# Nanobody substitutions against a Dialister SAM-dependent methyltransferase

The target is a SAM-dependent methyltransferase from Dialister.

Target sequence: MNTGVTTIRNYSRPVRDEARERASALALPYVPREGTLEDMAAMNHMEGFLIYGKKQPSFWTGGEEYRFHLGTAVLRTAQMERGNSDRLCRLLPPERPLSVLDATFGQGGDSTVMSWFLGKEGNVTSLEKSTVLYEIGRVGLSSFDGGNERITKALRHIHLLHEDFRTFLQKAAPKSFDVIYFDTMFRAPVKRDVNRMEGFRRAASYDLLDEEILTLALHIARKRIIVKERPFSLLFQNSLFSSIYSHQGQSTAYGVIDV

Starting nanobody, numbered sequentially along the chain: QVQLVESGGRLVQTGGSLRLSCAASGDTDRIQGMGWFRQAPGKEREFVAAIFFSNGATYYADSVAGRFTISRDNAKNTVALQMNSLKPEDTAIYYCAAEVRIEGDLVKFYWGQGTQVTVSS

Structure prediction before any mutation:
Amino acid sequence: MNTGVTTIRNYSRPVRDEARERASALALPYVPREGTLEDMAAMNHMEGFLIYGKKQPSFWTGGEEYRFHLGTAVLRTAQMERGNSDRLCRLLPPERPLSVLDATFGQGGDSTVMSWFLGKEGNVTSLEKSTVLYEIGRVGLSSFDGGNERITKALRHIHLLHEDFRTFLQKAAPKSFDVIYFDTMFRAPVKRDVNRMEGFRRAASYDLLDEEILTLALHIARKRIIVKERPFSLLFQNSLFSSIYSHQGQSTAYGVIDV
Amino acid sequence: QVQLVESGGRLVQTGGSLRLSCAASGDTDRIQGMGWFRQAPGKEREFVAAIFFSNGATYYADSVAGRFTISRDNAKNTVALQMNSLKPEDTAIYYCAAEVRIEGDLVKFYWGQGTQVTVSS
């Protein structure tokens, strides 16, 4: 996706300087804010903009805007506070301390819930290939107010890397993480978009998880590999999976490989 | 513990229609959903369509969306795949699958033996 970096209208000098610095760091072109984003996109042959000027940067594309938000993590952590188990966190091994590699950060929801669940006894390292999702996540993790102390601490404890998980796994030391987590749900067809999700989908990098990557992950993980997918995913027919968890009424399932 | 039997596969002409059926037997009370997969000669098995029993939600592969319809007989553990506007690319062995709850959220998949669909030019 051809993406530029710009600012809000009526920007201050510090905002402009931040946008320029981040554009350089992200290897994206900086485009000074002049008029509407639609006109700037057409003039500069760009499909979207990473926008600075508010507390959290946003991504604009095709009239839609994505910002960092907690999504379902708020509900999921609230349910655990009520004594209910979380579908993902229940699959984490019980031993502590626990190191987790979230290979697919995305919006950061699963990383946030795992970091919240593990607390001080956890180490969540997360990977994101998309430059836009990485940058929005980077600022969100460091400065977003989670609405309560525990969620906010969970955000601050996540170590986010701008990395392709394929490249990262090829270089990672053997047995360097207790758990490796993949969420590959966005490779399957989705129903027509609702406006609130379109900006995220356009920013997301859709990667395939294959047997080669699972084999690499087996050398890196000490305890478990967990894969989130749609029910009926053919990936789960791979003999490496020891168990599959699918809840009635949910559009997601989890496959588990015991290492 | 669950047995699946497909029926209805045959030779049809391009542009034609065909209805496949899959009947489940055994411990059918634990079935959470059923679906169809296919495998063309020389290709890997691929997803076609699924229906979830709890809410009736249906999902389709892009290659068949708008042409195929999956449905469930409410009184039985039988699903059907109505295939319209058939193309030679739809030629495959069609497999029925069921997602069966074992304990808690733990599931297992069961497969039928398959039924051949051939679409002639």

All structures and binding outcomes here are predictions from modeled interfaces, not measurements.

## 1. What does R101I do in CDR3?

Result: R101I is expected to reduce affinity. The binder's Arg101 has no consistent contact with the target, yet with isoleucine there the complex can no longer be modeled reliably. The contacts do not explain the loss. The starting nanobody remains the parent sequence.

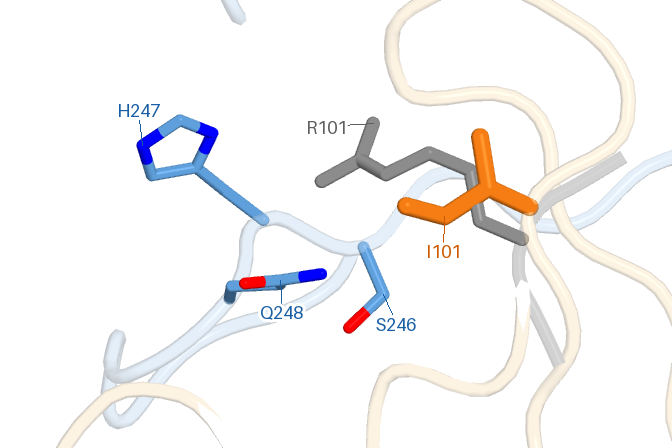
R101I near target Ser246, His247 and Gln248, with the old side chain in gray, the new one in orange and target residues in blue. These views use one predicted model apiece and draw its polar contacts as dashes; only those that persist from model to model count as bonds in the text.

## 2. How does D105Y in CDR3 affect binding?

Result: A large drop in affinity is expected, and D105Y is dropped. The binder's Asp105 forms a salt bridge with target Arg90, rests against Tyr245 and His247, and hydrogen-bonds to His247. Its backbone also pairs with that of target Ser246. The tyrosine design has no dependable binding pose, plausibly because a bulky, neutral ring cannot replace the charge pairing.

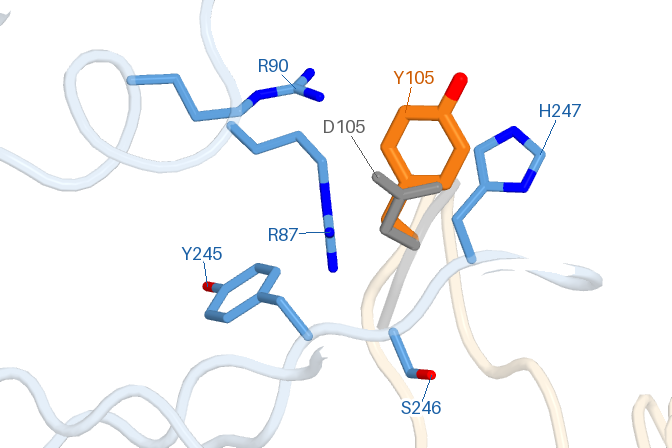
D105Y with target Arg87, Arg90, Tyr245, Ser246 and His247.

## 3. What happens with M34V in CDR1?

Result: M34V is expected to enhance affinity. Methionine and valine both only graze target Phe232, but the binder's Phe109 gains a contact with target Pro231. The compact, branched valine may help neighboring side chains settle against the target. This design becomes the parent sequence.

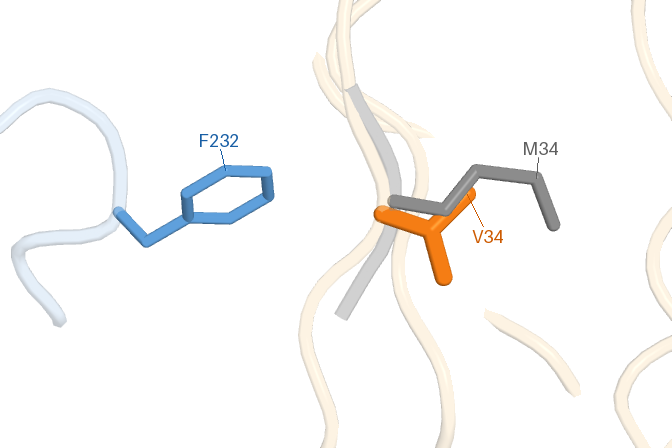
M34V beside target Phe232.

## 4. What is the effect of V107I in CDR3?

Result: Affinity is expected to fall, so Val107 stays. Both residues lie against target Ile244 and Ser246 and make a backbone hydrogen bond with Ile244. Elsewhere, the binder's Tyr59 gains contact with target Val190, while its Gln32 loses a hydrogen bond to the Ser246 backbone. The extra carbon may shift the fit, though these contacts do not establish a cause.

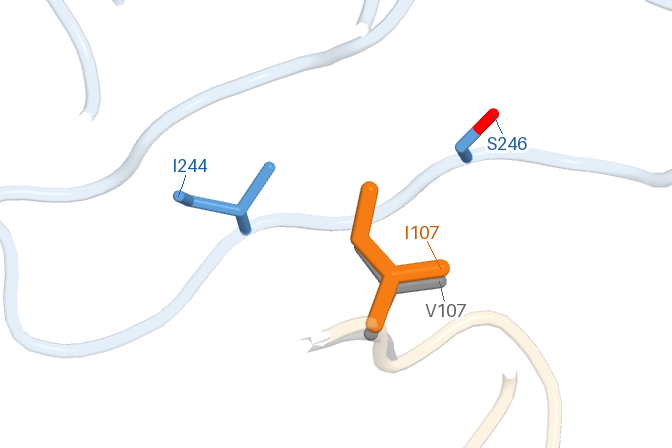
V107I with target Ile244 and Ser246.

## 5. How does D105H fare in CDR3?

Result: This substitution is expected to reduce affinity sharply and is not kept. In the parent sequence, Asp105 bridges to target Arg90, touches Tyr245 and His247, and pairs with the Ser246 backbone. With histidine, the binder's placement becomes uncertain. Histidine can hydrogen-bond, but it offers arginine no negative charge, which suggests that polarity alone is insufficient.

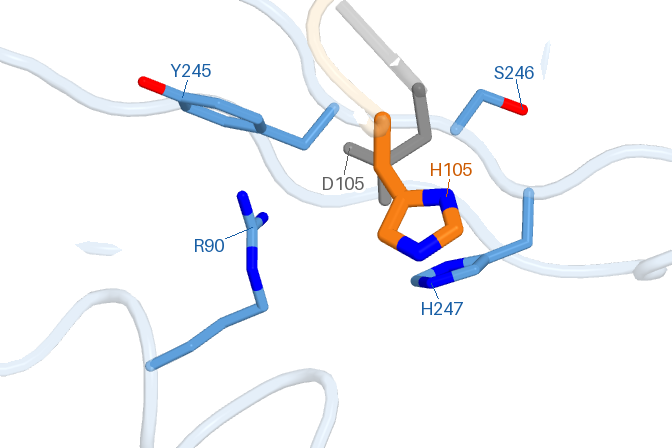
D105H with target Arg90, Tyr245, Ser246 and His247.

## 6. What follows from D105G in CDR3?

Result: Much weaker binding is expected, and Asp105 is retained. Glycine removes the side chain that reaches target Arg90, and no reliable pose emerges. Since glycine adds no bulk, crowding cannot account for all the losses at this position. What tyrosine, histidine and glycine all lack is the carboxylate, making the missing salt bridge the likeliest shared cause.

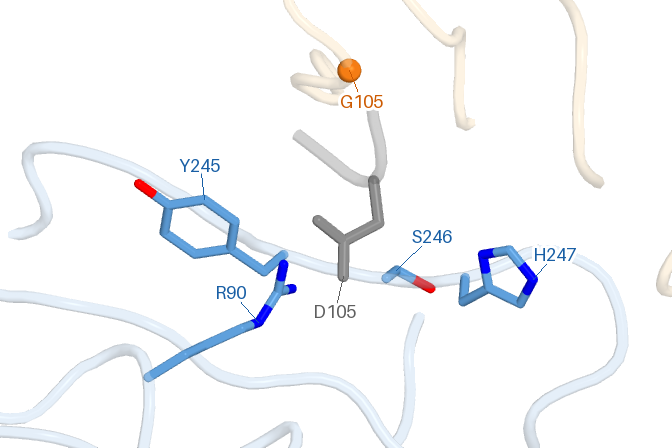
D105G, laid onto the parent's pose, with target Arg90, Tyr245, Ser246 and His247.

## 7. What does Y59A do in CDR2?

Result: Affinity is expected to stay about the same. In the parent sequence, the binder's Tyr59 leans against target Arg192, whereas alanine makes no lasting contact. The ring therefore seems to contribute little, even though it touches the target. With no gain from the substitution, Tyr59 stays.

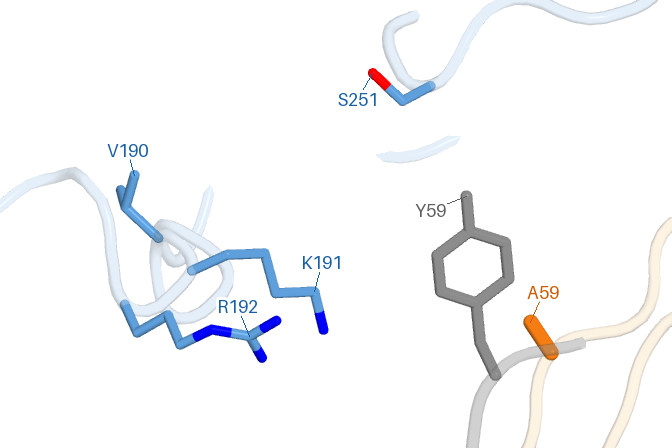
Y59A near target Val190, Lys191, Arg192 and Ser251.

## 8. How does Q32N in CDR1 affect binding?

Result: Q32N is expected to enhance affinity. The binder's Gln32 touches target Gln248 and hydrogen-bonds to the Ser246 backbone. Asparagine, the same amide on a shorter side chain, keeps only the Gln248 contact, and the binder's Asp105 also loses touch with target His247. These losses leave the gain unexplained, but they suggest that the hydrogen bond is dispensable. Asn32 joins Val34 in the parent sequence.

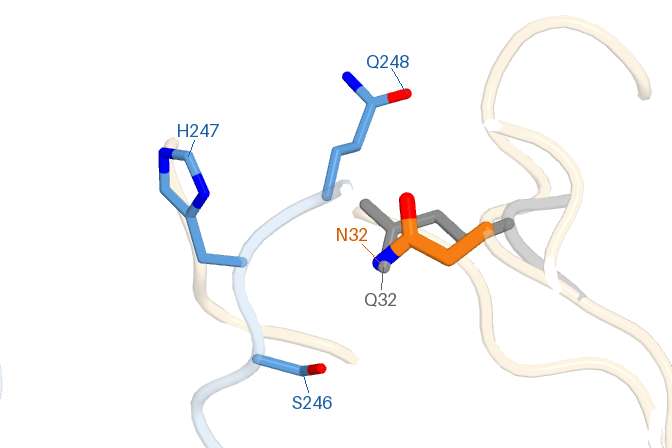
Q32N with target Ser246, His247 and Gln248.

## 9. What happens with F52L in CDR2?

Result: Little change in affinity is expected, and Phe52 is retained. The binder's phenylalanine sits against target Pro231 and Phe232, while leucine only brushes Phe232 and Gln250. Leucine may preserve enough hydrophobic bulk beside this nonpolar patch to stand in for the ring, despite the looser contact.

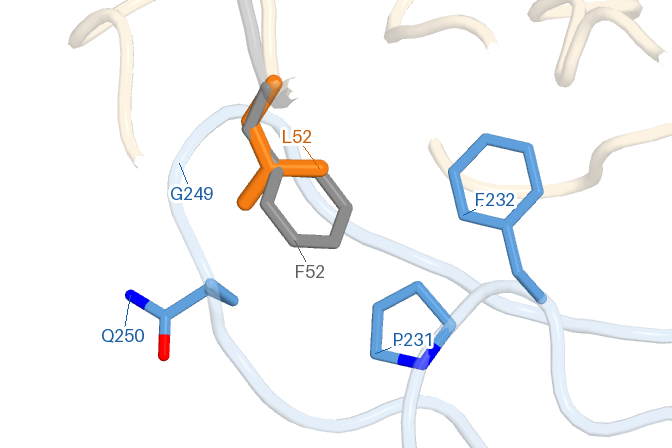
F52L with target Pro231, Phe232, Gly249 and Gln250.

## 10. What is the effect of S54A in CDR2?

Result: S54A is expected to leave affinity essentially unchanged and is not carried forward. The binder's Ser54 contacts target Gln248 and hydrogen-bonds to the Gly249 backbone. Alanine keeps the contact but loses the bond. That bond may be worth little because water can satisfy the same polar groups.

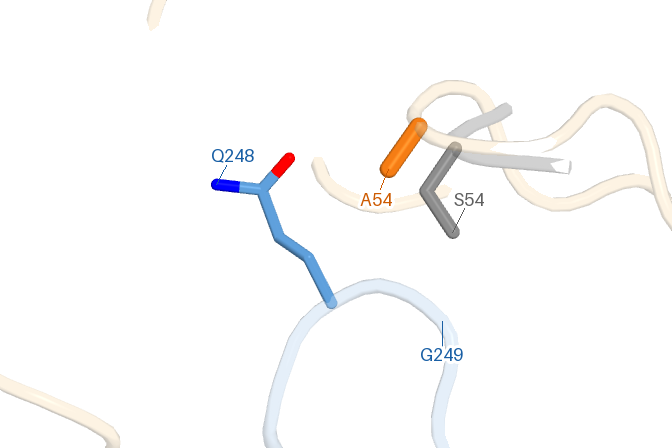
S54A with target Gln248 and Gly249.

## 11. How does S54K fare in CDR2?

Result: The expected affinity is close to that of the parent sequence, which keeps Ser54. Like alanine, lysine touches target Gln248 without the hydrogen bond to Gly249. Tolerance of both a tiny side chain and a long, charged one suggests that this position has room to spare, perhaps opening toward solvent.

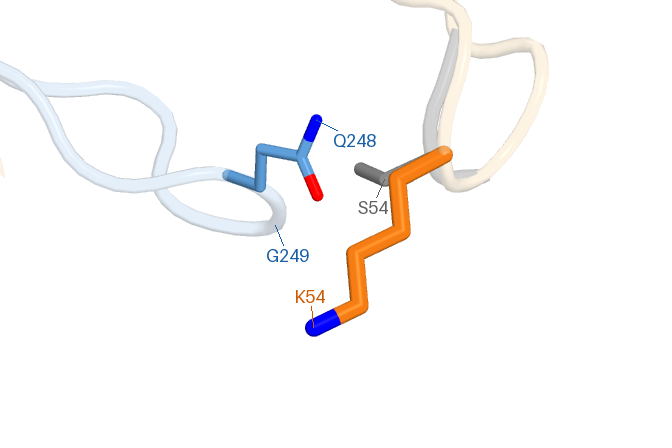
S54K with target Gln248 and Gly249.

## 12. What follows from V34T in CDR1?

Result: Lower affinity is expected, so Val34 stays. Both residues make only marginal contact with target Phe232, so direct contacts do not distinguish them. Threonine has nearly the shape of valine, with a hydroxyl in place of a methyl group. Taken with M34V, this suggests that the position suits a side chain that is both compact and nonpolar.

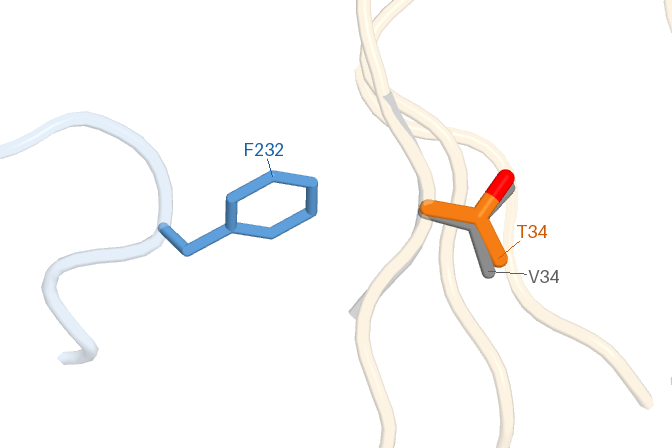
V34T beside target Phe232, with the parent binder laid onto the new pose.

## 13. What does F52G do in CDR2?

Result: F52G is expected to reduce affinity greatly and is set aside. The binder's Phe52 covers target Pro231 and Phe232, whereas glycine has no persistent contact with the target. Given that leucine is tolerated, the likely problem is the loss of hydrophobic bulk, rather than of aromaticity. Glycine may also loosen CDR2.

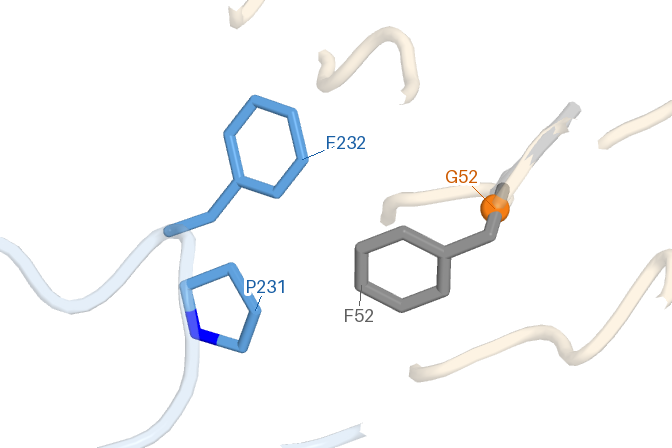
F52G with target Pro231 and Phe232.

## 14. How does F52E in CDR2 affect binding?

Result: A steep loss of affinity is expected, and the parent sequence keeps Phe52. Glutamate gives up the contacts with target Pro231 and Phe232 and only skims Gln250 and Ser251. It is similar in size to leucine, so bulk alone appears insufficient: a carboxylate that prefers water is a poor partner for this nonpolar surface.

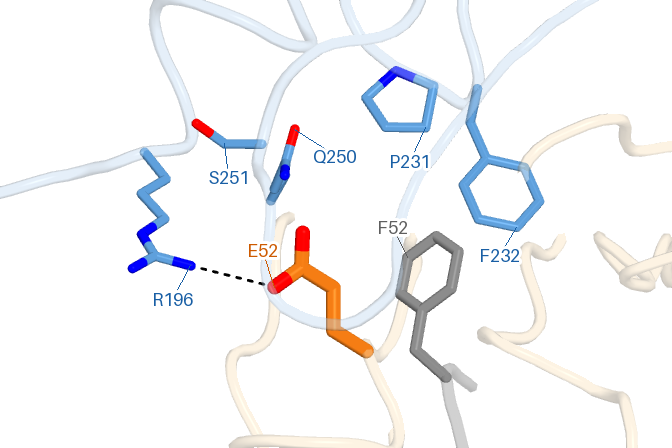
F52E with target Arg196, Pro231, Phe232, Gln250 and Ser251.

## 15. What happens with E99K in CDR3?

Result: E99K is expected to enhance affinity and is carried forward. The binder's Glu99 touches target Phe232 and hydrogen-bonds to Ser246. Lysine keeps both interactions and also lies against Pro231 and Ser246. Elsewhere, the binder's Asp105 regains contact with target His247, and its Ser54 switches its hydrogen bond from the Gly249 backbone to that of Gln248. Lysine forms no salt bridge, so the benefit may come from its longer hydrocarbon chain covering nonpolar surface while its tip stays hydrogen-bonded.

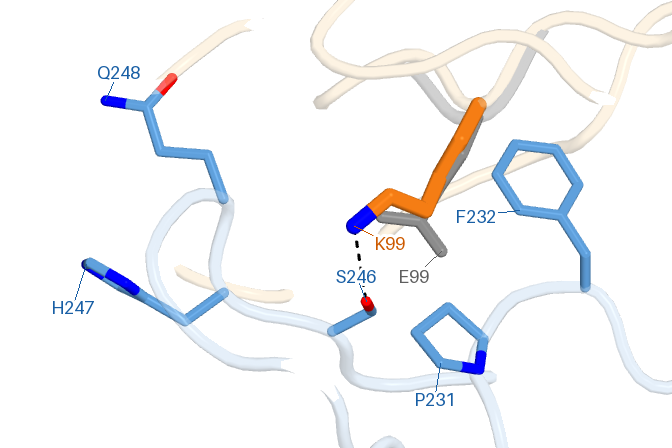
E99K with target Pro231, Phe232, Ser246, His247 and Gln248.

## Which design is best overall?

The best design combines Q32N, M34V and E99K. Its interface is modeled with confidence, and it is expected to have much higher affinity than the starting nanobody.

Final sequence: QVQLVESGGRLVQTGGSLRLSCAASGDTDRINGVGWFRQAPGKEREFVAAIFFSNGATYYADSVAGRFTISRDNAKNTVALQMNSLKPEDTAIYYCAAKVRIEGDLVKFYWGQGTQVTVSS

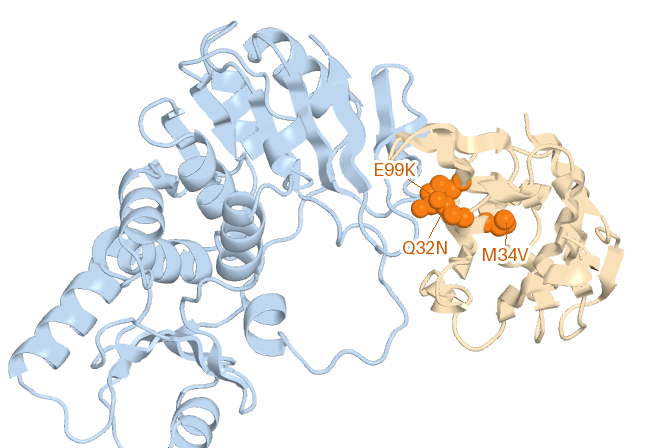
The whole final complex, with the target in pale blue, the binder in pale orange and the side chains that differ from the start as orange spheres.

## What does this target want from a binder?

The predictions favor nonpolar cover for target Pro231, Phe232 and Leu234. The binder's Phe37, Phe47, Ala50, Phe52, Lys99 and Phe109 gather around Phe232, while Phe37 and Arg45 meet Leu234, and Trp111 rests against nearby Gln237. Of these binder positions, only 52 and 99 are tested. Position 52 favors a sizable hydrophobic side chain, either phenylalanine or leucine, and position 99 favors lysine over glutamate.

They also favor CDR3 running alongside target Ser243 to His247. The binder's Asp105 and Val107 supply backbone hydrogen bonds, Leu106 lies against Ser243 and Tyr245, and Asp105 appears to need its negative charge to pair with target Arg90. In CDR1, the models prefer asparagine to glutamine at position 32 and a compact, nonpolar valine at 34. Binder positions 54 and 59 tolerate the substitutions tried.

The substitutions to avoid, on these predictions, are those that remove the carboxylate at binder position 105, put glycine or glutamate at 52, put threonine at 34, or enlarge Val107 to isoleucine. Keeping Arg101 is also favored over isoleucine, even though it has no consistent contact with the target.